# Changing a minibinder for a Trinickia DUF3022 protein

The target is a DUF3022 domain-containing protein from Trinickia.

Target sequence: MTAALDVRPSVVEIEHALSKSFPYPSTAITHVTDSRGVVTIRVSWVASAATMSILDSRCALNLVFEPEATARYAALRGADRLRAREGLRTLAEDEVRAHLPTGDSDLTECNLTVGVRASTIDEAVRGRA

Starting binder: HSEKLIQRKLQFQIGPNDFLFVLERYEGEKEPRAYVVPADPEVDIKISVLGYEIDEEKGHVRVRGLIDGKTELSASVYLPPKEIKEYKKNFGQ

Folding the sequences together gives this model.
């Protein structure tokens, strides 16, 4: 008899850590969990303020967690858990820096997806090189 | 109609689609209304709101919901302190 692990607090914790690395105001962070337990965290931020439209032009980073990765993070405690979420925040920053446009050249294709596996969590605990 | 509507909309995204979390209240009503609509009315995705919170310490307005009655959704929109206080005043529970 094993109670199912509720991962929602863990996901919200990761979202809050991510919020510290992305521009304000109006950064939006959403998550959706599909029927197979895959959690997608989407961070979106304003790339170009709307002038003639009700919607701002936004960039986005999507972190797609396999169920084993979410469970791995949720089982962590103490310093390991802190290191893991900080490692995920650093991964997010690095991926955006490496793969999304900077400046004002072309913002229409500003959307990046990064997979998060259980090994990604383990690496985050150990620290990124 | 003469009753004043206080309404605010917060943008967030699910996949390729933009959504608006709408909070509104007529003056004199005790309870705000909270709902989510797609920005593009041709998008046939229904999101029911399970609840929302306004967190001054974290600086966000957060909505929880179900996509098409099945998939859990959470959206947190981060705002400057002045705006968060206004949301709390107008739509706080």
């Amino acid at each position: 008899m094993t109670a199912a692990l509720d991962v929602r607090p863990s996901v919200v914790e990761i979202e809050h850590a991510l919020s510290k690395s992305f521009p304000y105001p109006s950064t939006a962070i959403t998550h959706v969990t599909d029927s197979r337990g895959v959690v997608t965290i989407r961070v979106s931020w304003v790339a170009s303020a709307a002038t003639m439209s009700i919607l701002d032009s936004r960039c986005a980073l999507n972190l797609v967690f396999e169920p084993e990765a979410t469970a791995r993070y949720a089982a962590l405690r103490g310093a390991d858990r802190l290191r893991a979420r900080e490692g995920l925040r650093t991964l997010a920053e690095d991926e955006v820096r490496a793969h999304l446009p900077t400046g004002d050249s072309d913002l229409t294709e500003c959307n990046l997806t990064v997979g998060v596996r259980a090994s990604t969590i383990d690496e985050a605990v150990r620290g990124r090189a | 109609h003469s009753e004043k509507l206080i309404q605010r909309k917060l943008q967030f995204q699910i996949g390729p689609n933009d959504f608006l979390f709408v909070l509104e209240r007529y003056e004199g009503e005790k309870e705000p209304r909270a709902y989510v609509v797609p920005a593009d009315p041709e998008v046939d995705i229904k999101i029911s709101v399970l609840g929302y919170e306004i967190d001054e310490e974290k600086g966000h307005v957060r909505v929880r919901g179900l996509i098409d009655g099945k998939t859990e959704l959470s959206a947190s929109v981060y705002l400057p302190p002045k705006e968060i206080k206004e949301y709390k005043k107008n739509f706080g529970q």

Every structure and binding outcome here is computed, not measured.

## Round 1: I14→Q, R62→M and A75→P

With I14→Q, R62→M and A75→P, the complex is predicted to form far less readily. The original residues only graze the target: I14 at V32, R62 at V12, and A75 at I29 and T30. The variant has no reliable placement, and we keep the starting design. Proline is a plausible culprit because it disrupts strands, but the changes are not separated.

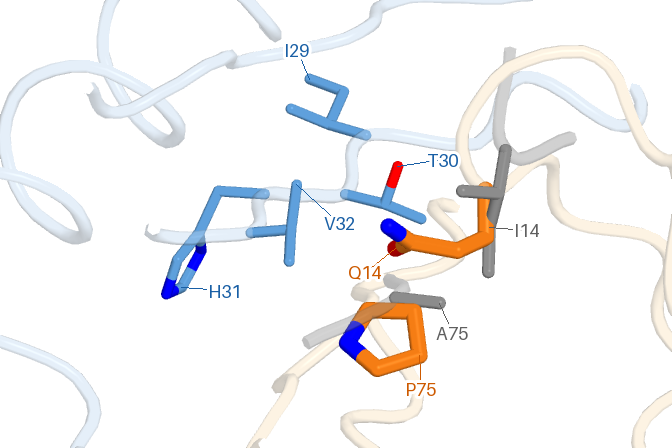
A75→P and I14→Q beside target I29, T30, H31 and V32, with old side chains gray, new ones orange and target residues blue. In every panel, a dashed line is a polar contact in that particular model; the text follows the consensus of the predictions, so the two can differ.

## Round 2: G15→D

In this binder, G15→D leaves predicted binding about the same. The loop glycine hydrogen-bonds through its backbone to the target's R42, whereas aspartate rests against that arginine and forms a salt bridge. One interaction appears to replace another for no net gain, so glycine stays.

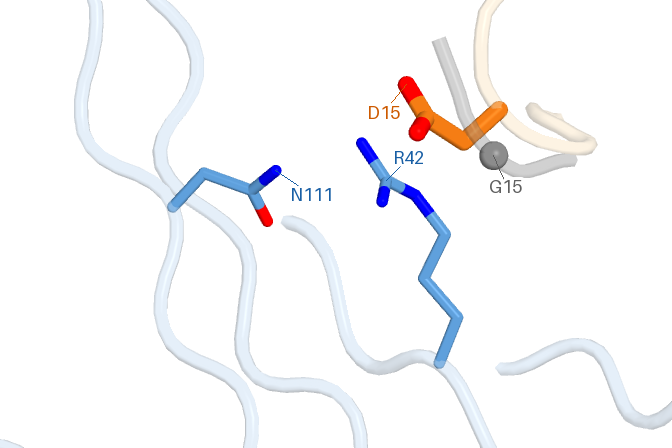
G15→D with target R42 and N111.

## Round 3: A75→F

It would seem that A75→F leaves modeled affinity much lower. Alanine lightly touches the target's I29 and T30, while the phenylalanine variant finds no convincing fit. There may be too little room for a ring here, and we keep alanine.

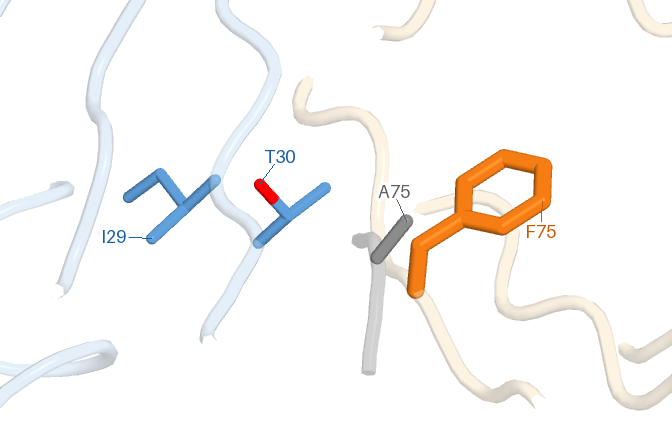
A75→F with target I29 and T30.

## Round 4: S76→H

Given S76→H, the model expects weaker binding. S76 shares a backbone hydrogen bond with the target's I29, part of a pairing between the binder's sixth strand and a target strand. With histidine, the binder's position becomes uncertain, perhaps because the larger side chain holds the strands apart. The change is dropped.

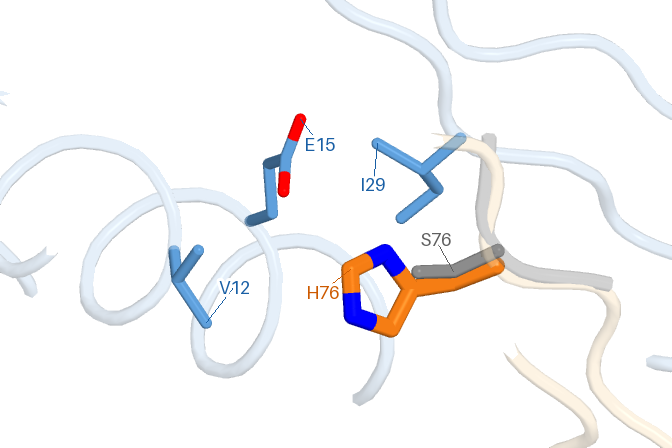
S76→H with target V12, E15 and I29.

## Round 5: Q11→K

The prediction places Q11→K below the best design so far. Q11, on the binder's first strand, lies against the target's L55 and R58. Lysine would bring a positive charge near that arginine, which could explain why no dependable complex emerges. Glutamine stays.

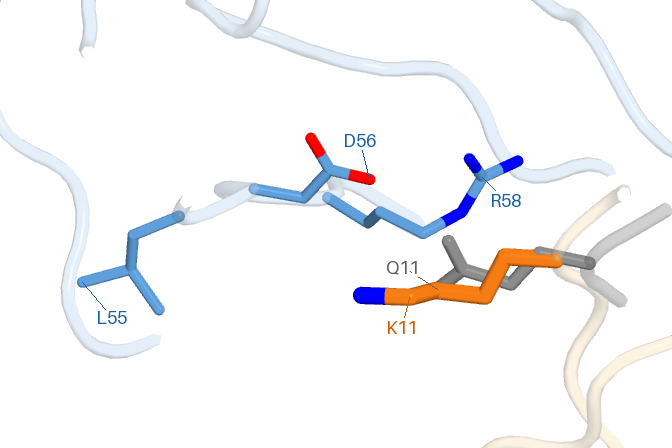
Q11→K with target L55, D56 and R58.

## Round 6: G15→Y, V77→N and Y78→I

For predicted binding, the combination of G15→Y, V77→N and Y78→I is detrimental. Beforehand, G15 bonds to the target's R42 and V77 skims its S26, T27 and A28. Y78 does more, leaning on target S19, Y24 and I29 while pairing its backbone with S26 and T27. The variant cannot be placed with confidence and is discarded. Losing the ring at 78 may matter, though any of the changes could be responsible.

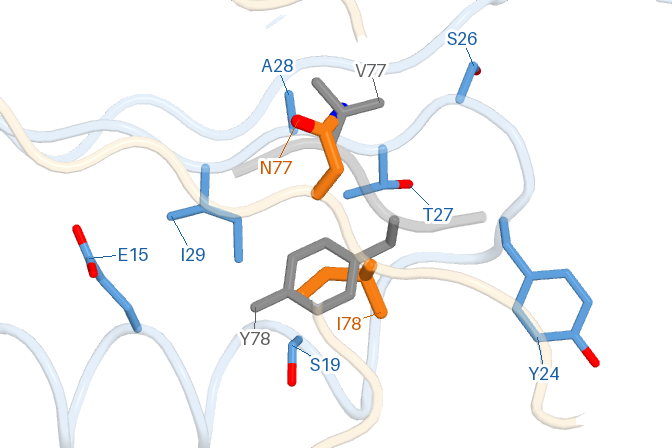
Y78→I and V77→N with target S19, Y24, S26, T27, A28 and I29.

## Round 7: I14→R, K58→A and L79→P

After I14→R, K58→A and L79→P, the modeled complex forms much less readily. The binder's K58 originally rests on target H16, while I14 and L79 brush target V32 and S26, respectively. No clear arrangement replaces these contacts. A new charge, a shortened lysine and a proline in the pairing strand are all suspects, and none is kept.

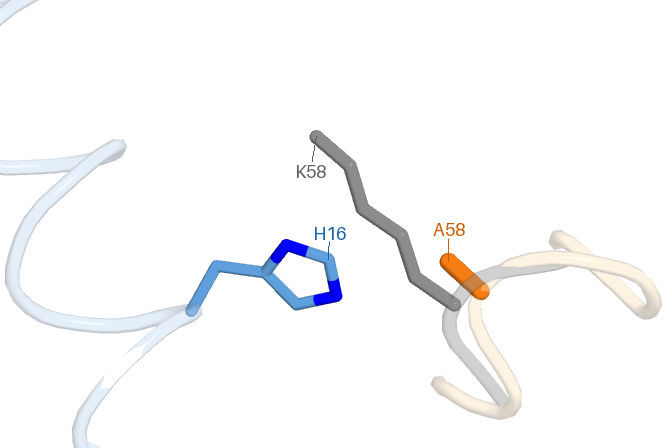
K58→A with target H16.

## Round 8: S76→W

S76→W sharply reduces predicted binding. The backbone bond to target I29 gives way to an unresolved complex. Tryptophan is bigger than histidine and fares worse, which suggests that space at position 76 is tight. Serine stays.

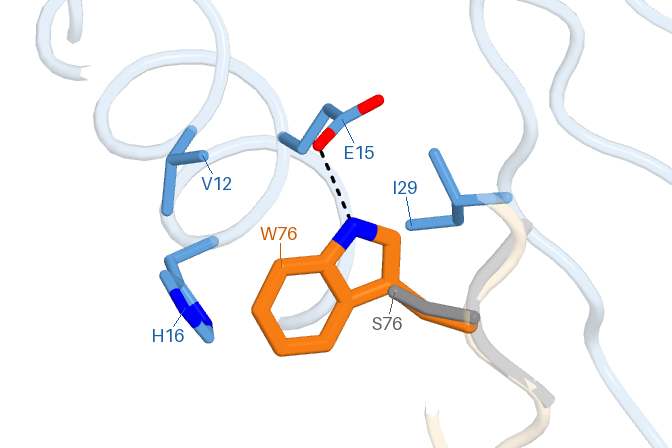
S76→W with target V12, E15, H16 and I29.

## Round 9: F12→I, Q13→Y and Y78→R

Together, F12→I, Q13→Y and Y78→R seem to leave computed affinity far lower. F12 only grazes the target's A28 and T30, but Q13 hydrogen-bonds to its T30 and R42, and Y78 lies against its S19, Y24 and I29. The variant has no trustworthy fit and is set aside. Disturbing two well-connected residues at once may be too much, although the blame cannot be divided.

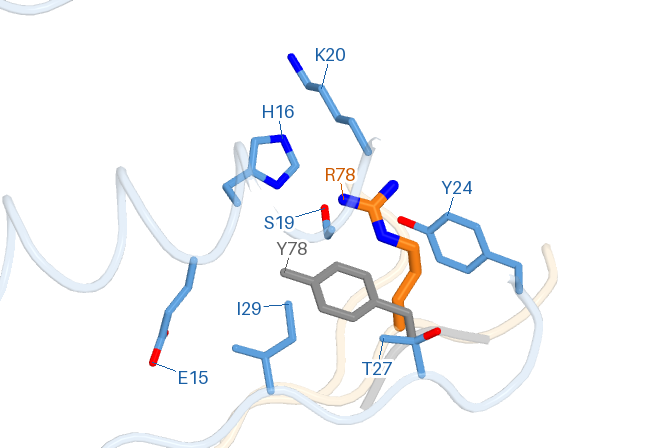
Y78→R, laid onto the earlier design's pose, with target H16, S19, K20, Y24, T27 and I29.

## Round 10: E72→A

Given E72→A, we would expect improved binding from the model. Glutamate makes only glancing contact with the target's R8, H31, V32 and T33. With alanine, the backbone hydrogen-bonds to target T33, extending the strand pairing. The smaller residue may help this end of the strand settle in the present design. This becomes the best design so far.

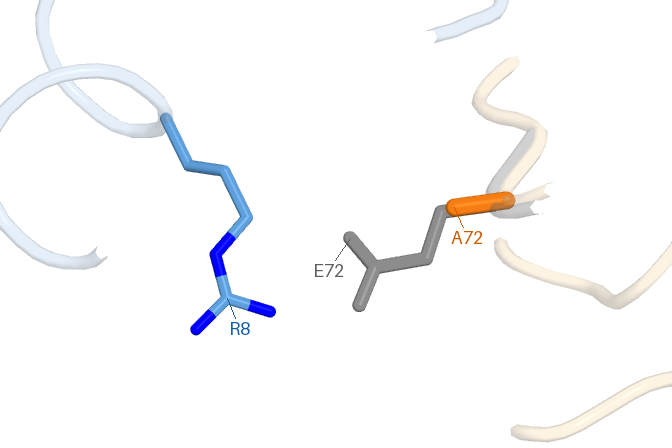
E72→A with target R8.

## Round 11: H1→M, G15→E and K58→G

Modeling puts H1→M, G15→E and K58→G below the best design so far. Position 1 has no lasting target contact either way. E15 on the binder trades glycine's backbone bond for a salt bridge with target R42 and a hydrogen bond to target N111, while G58 loses the contact with target H16. That loss might outweigh the new bonds, but it is not tested alone. We keep none of these changes.

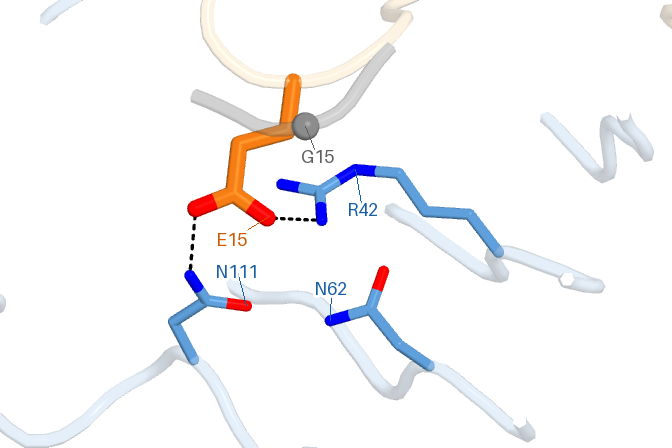
G15→E with target R42, N62 and N111.

## Round 12: S76→A

For binding to the target, S76→A is predicted to be beneficial. The backbone bond to target I29 remains, and contacts appear elsewhere: the binder's R62 settles against target V12 and forms a salt bridge with target E15, while Y78 regains contact with target Y24.

Histidine and tryptophan both fare poorly here, so the site seems to prefer something small. Removing serine's hydroxyl may also spare the cost of burying a polar group. A76 joins A72 in the best design so far.

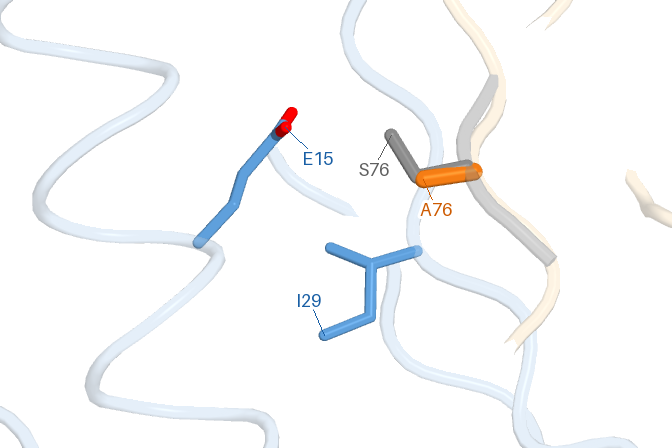
S76→A with target E15 and I29.

## Round 13: D18→E

Upon D18→E, the complex is predicted to form far less readily. Aspartate, on the binder's second strand, sits against target L55. Glutamate gives that up for a faint touch on target R58, and Y78 loses its contact with target Y24. The charge is unchanged, so the extra length is the likely problem. Aspartate stays.

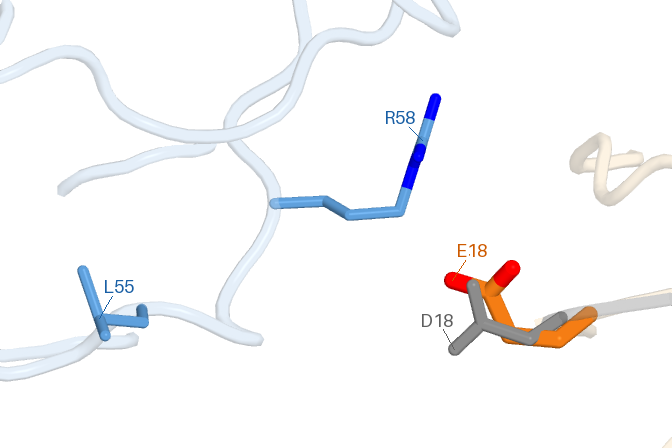
D18→E with target L55 and R58.

## Round 14: F12→Y

In this binder, F12→Y greatly reduces modeled binding. Phenylalanine only skims the target's A28 and T30, yet adding a hydroxyl leaves the complex poorly defined. Those light contacts do not explain so large an effect, though the hydroxyl may be hard to accommodate in a snug, nonpolar spot. We keep phenylalanine.

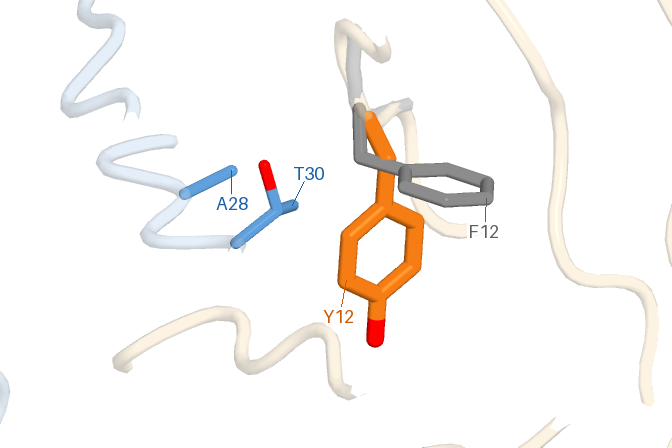
F12→Y with target A28 and T30.

## Round 15: R64→H, L73→M and Y87→I

It appears that R64→H, L73→M and Y87→I leave predicted affinity higher. Positions 64 and 87 have no persistent target contact before or after, and methionine brushes target T30, H31 and V32 just as leucine does. Elsewhere, the binder's I14 now rests on target T30, and Y78 gains target T27 while losing Y24.

The benefit may come from a subtle shift in how the binder sits, and no single change can take the credit. All three enter the best design so far.

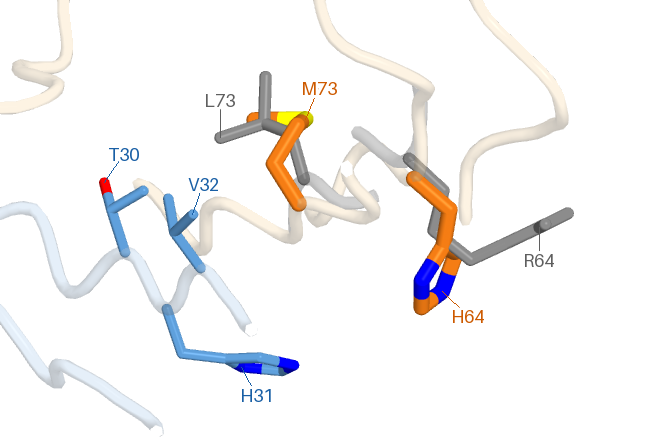
L73→M and R64→H with target T30, H31 and V32.

## Round 16: S74→T

With S74→T, the model expects diminished binding. Both residues lie against the target's H31 and share a backbone hydrogen bond with it, so the contacts do not explain the drop. Threonine's extra methyl may be slightly awkward here. Serine stays.

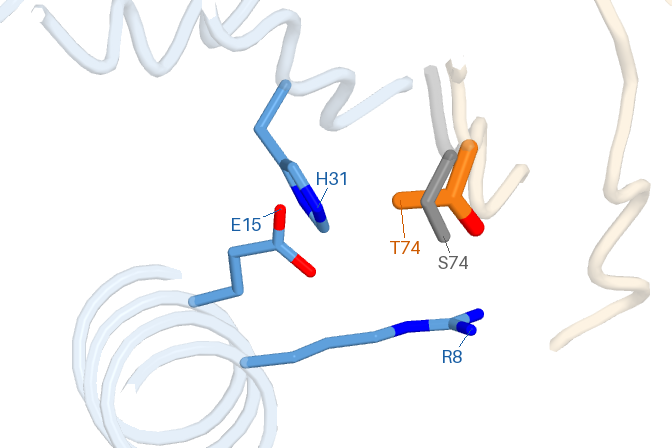
S74→T with target R8, E15 and H31.

## Round 17: A72→E, A76→S and K88→A

The computation places A72→E, A76→S and K88→A far below the best design so far. A72 by now only grazes target H31, V32 and T33, and it is glutamate that makes the backbone bond to T33. Position 76 keeps its bond to target I29, and position 88 has no regular target contact in either form.

These contacts do not account for the loss. Restoring serine is a reasonable suspect given round 12, but it is not isolated here. The set is dropped.

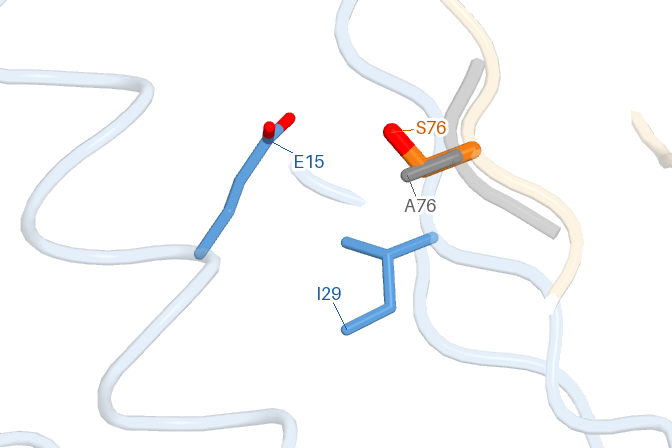
A76→S with target E15 and I29.

## Round 18: R62→Y

For predicted binding, R62→Y is strongly detrimental. Arginine lies against target V12 and forms a salt bridge with target E15, whereas tyrosine only brushes the target's R8 and V12. The binder's F12 takes over from I14 against target T30, and S74 gains a hydrogen bond to target H31. These gains apparently cannot replace a long, positive side chain that reaches the target's helix, so arginine stays.

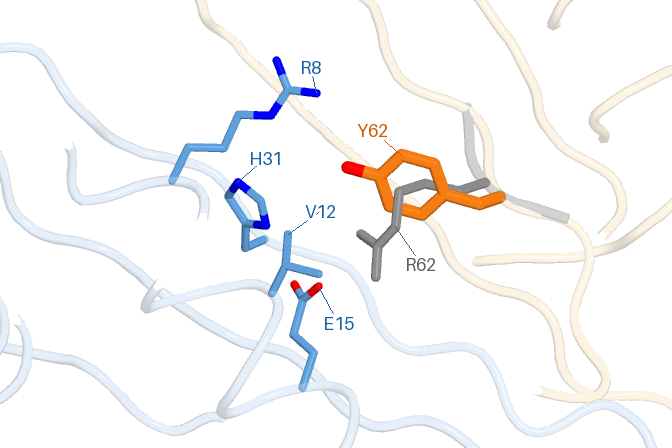
R62→Y with target R8, V12, E15 and H31.

## Round 19: A72→E

With A72→E alone, the modeled complex forms about as readily as before. Alanine's light contacts with target H31, V32 and T33 give way to a salt bridge with target R8, for no clear gain, and alanine is kept. Its advantage in round 10 therefore seems to depend on the surrounding design. The result also points toward A76→S, K88→A or a combined effect as the cause of the loss in round 17.

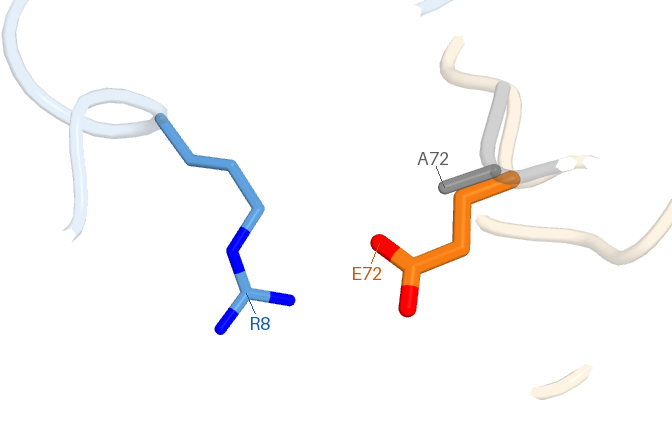
A72→E with target R8.

## What this target wants from a binder

The best design overall comes from round 15 and carries R64→H, E72→A, L73→M, S76→A and Y87→I. It has a confidently modeled interface and is predicted to bind far better than the starting design.

Final binder: HSEKLIQRKLQFQIGPNDFLFVLERYEGEKEPRAYVVPADPEVDIKISVLGYEIDEEKGHVRVHGLIDGKTAMSAAVYLPPKEIKEIKKNFGQ

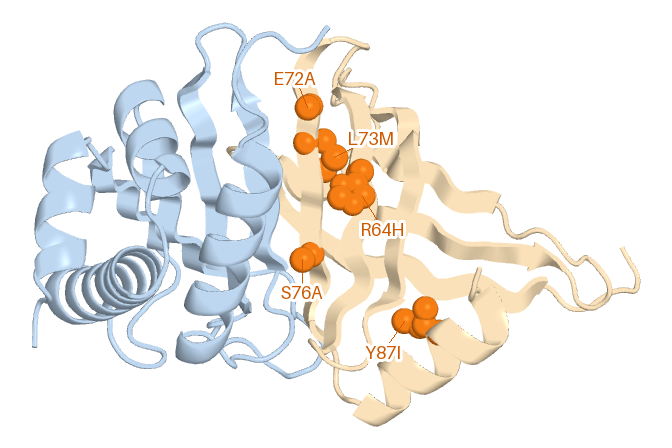
The whole final complex, with the target pale blue, the binder pale orange and the side chains that differ from the start as orange spheres.

The predictions favor a binder that pairs a strand with the target's own: S74 with target H31, A76 with target I29, and Y78 with target T27. Small side chains suit the middle of this strand, with serine preferred at 74 and alanine at 75 and 76. At the end, Y78 spreads its ring over target S19, T27 and I29, although it is only ever replaced alongside other changes. Position 72 is more forgiving, accepting alanine or glutamate in the final design.

Around that strand, the models favor a long, positive R62 for target V12 and E15, with the binder's K58 resting on target H16. Q13 supplies hydrogen bonds to target T30 and R42, and the nonpolar I14 and I67 cover target V32. Glycine or aspartate at 15 can engage target R42.

The predictions argue against bulk at 75 or 76, lysine at 11 and tyrosine at 62. Proline in the pairing strand also looks risky, though it appears only in combinations. Even the modest changes F12→Y, D18→E and S74→T lower predicted binding, while added salt bridges at 15 and 72 bring no gain, so a close fit seems to count for more here than extra charge pairs.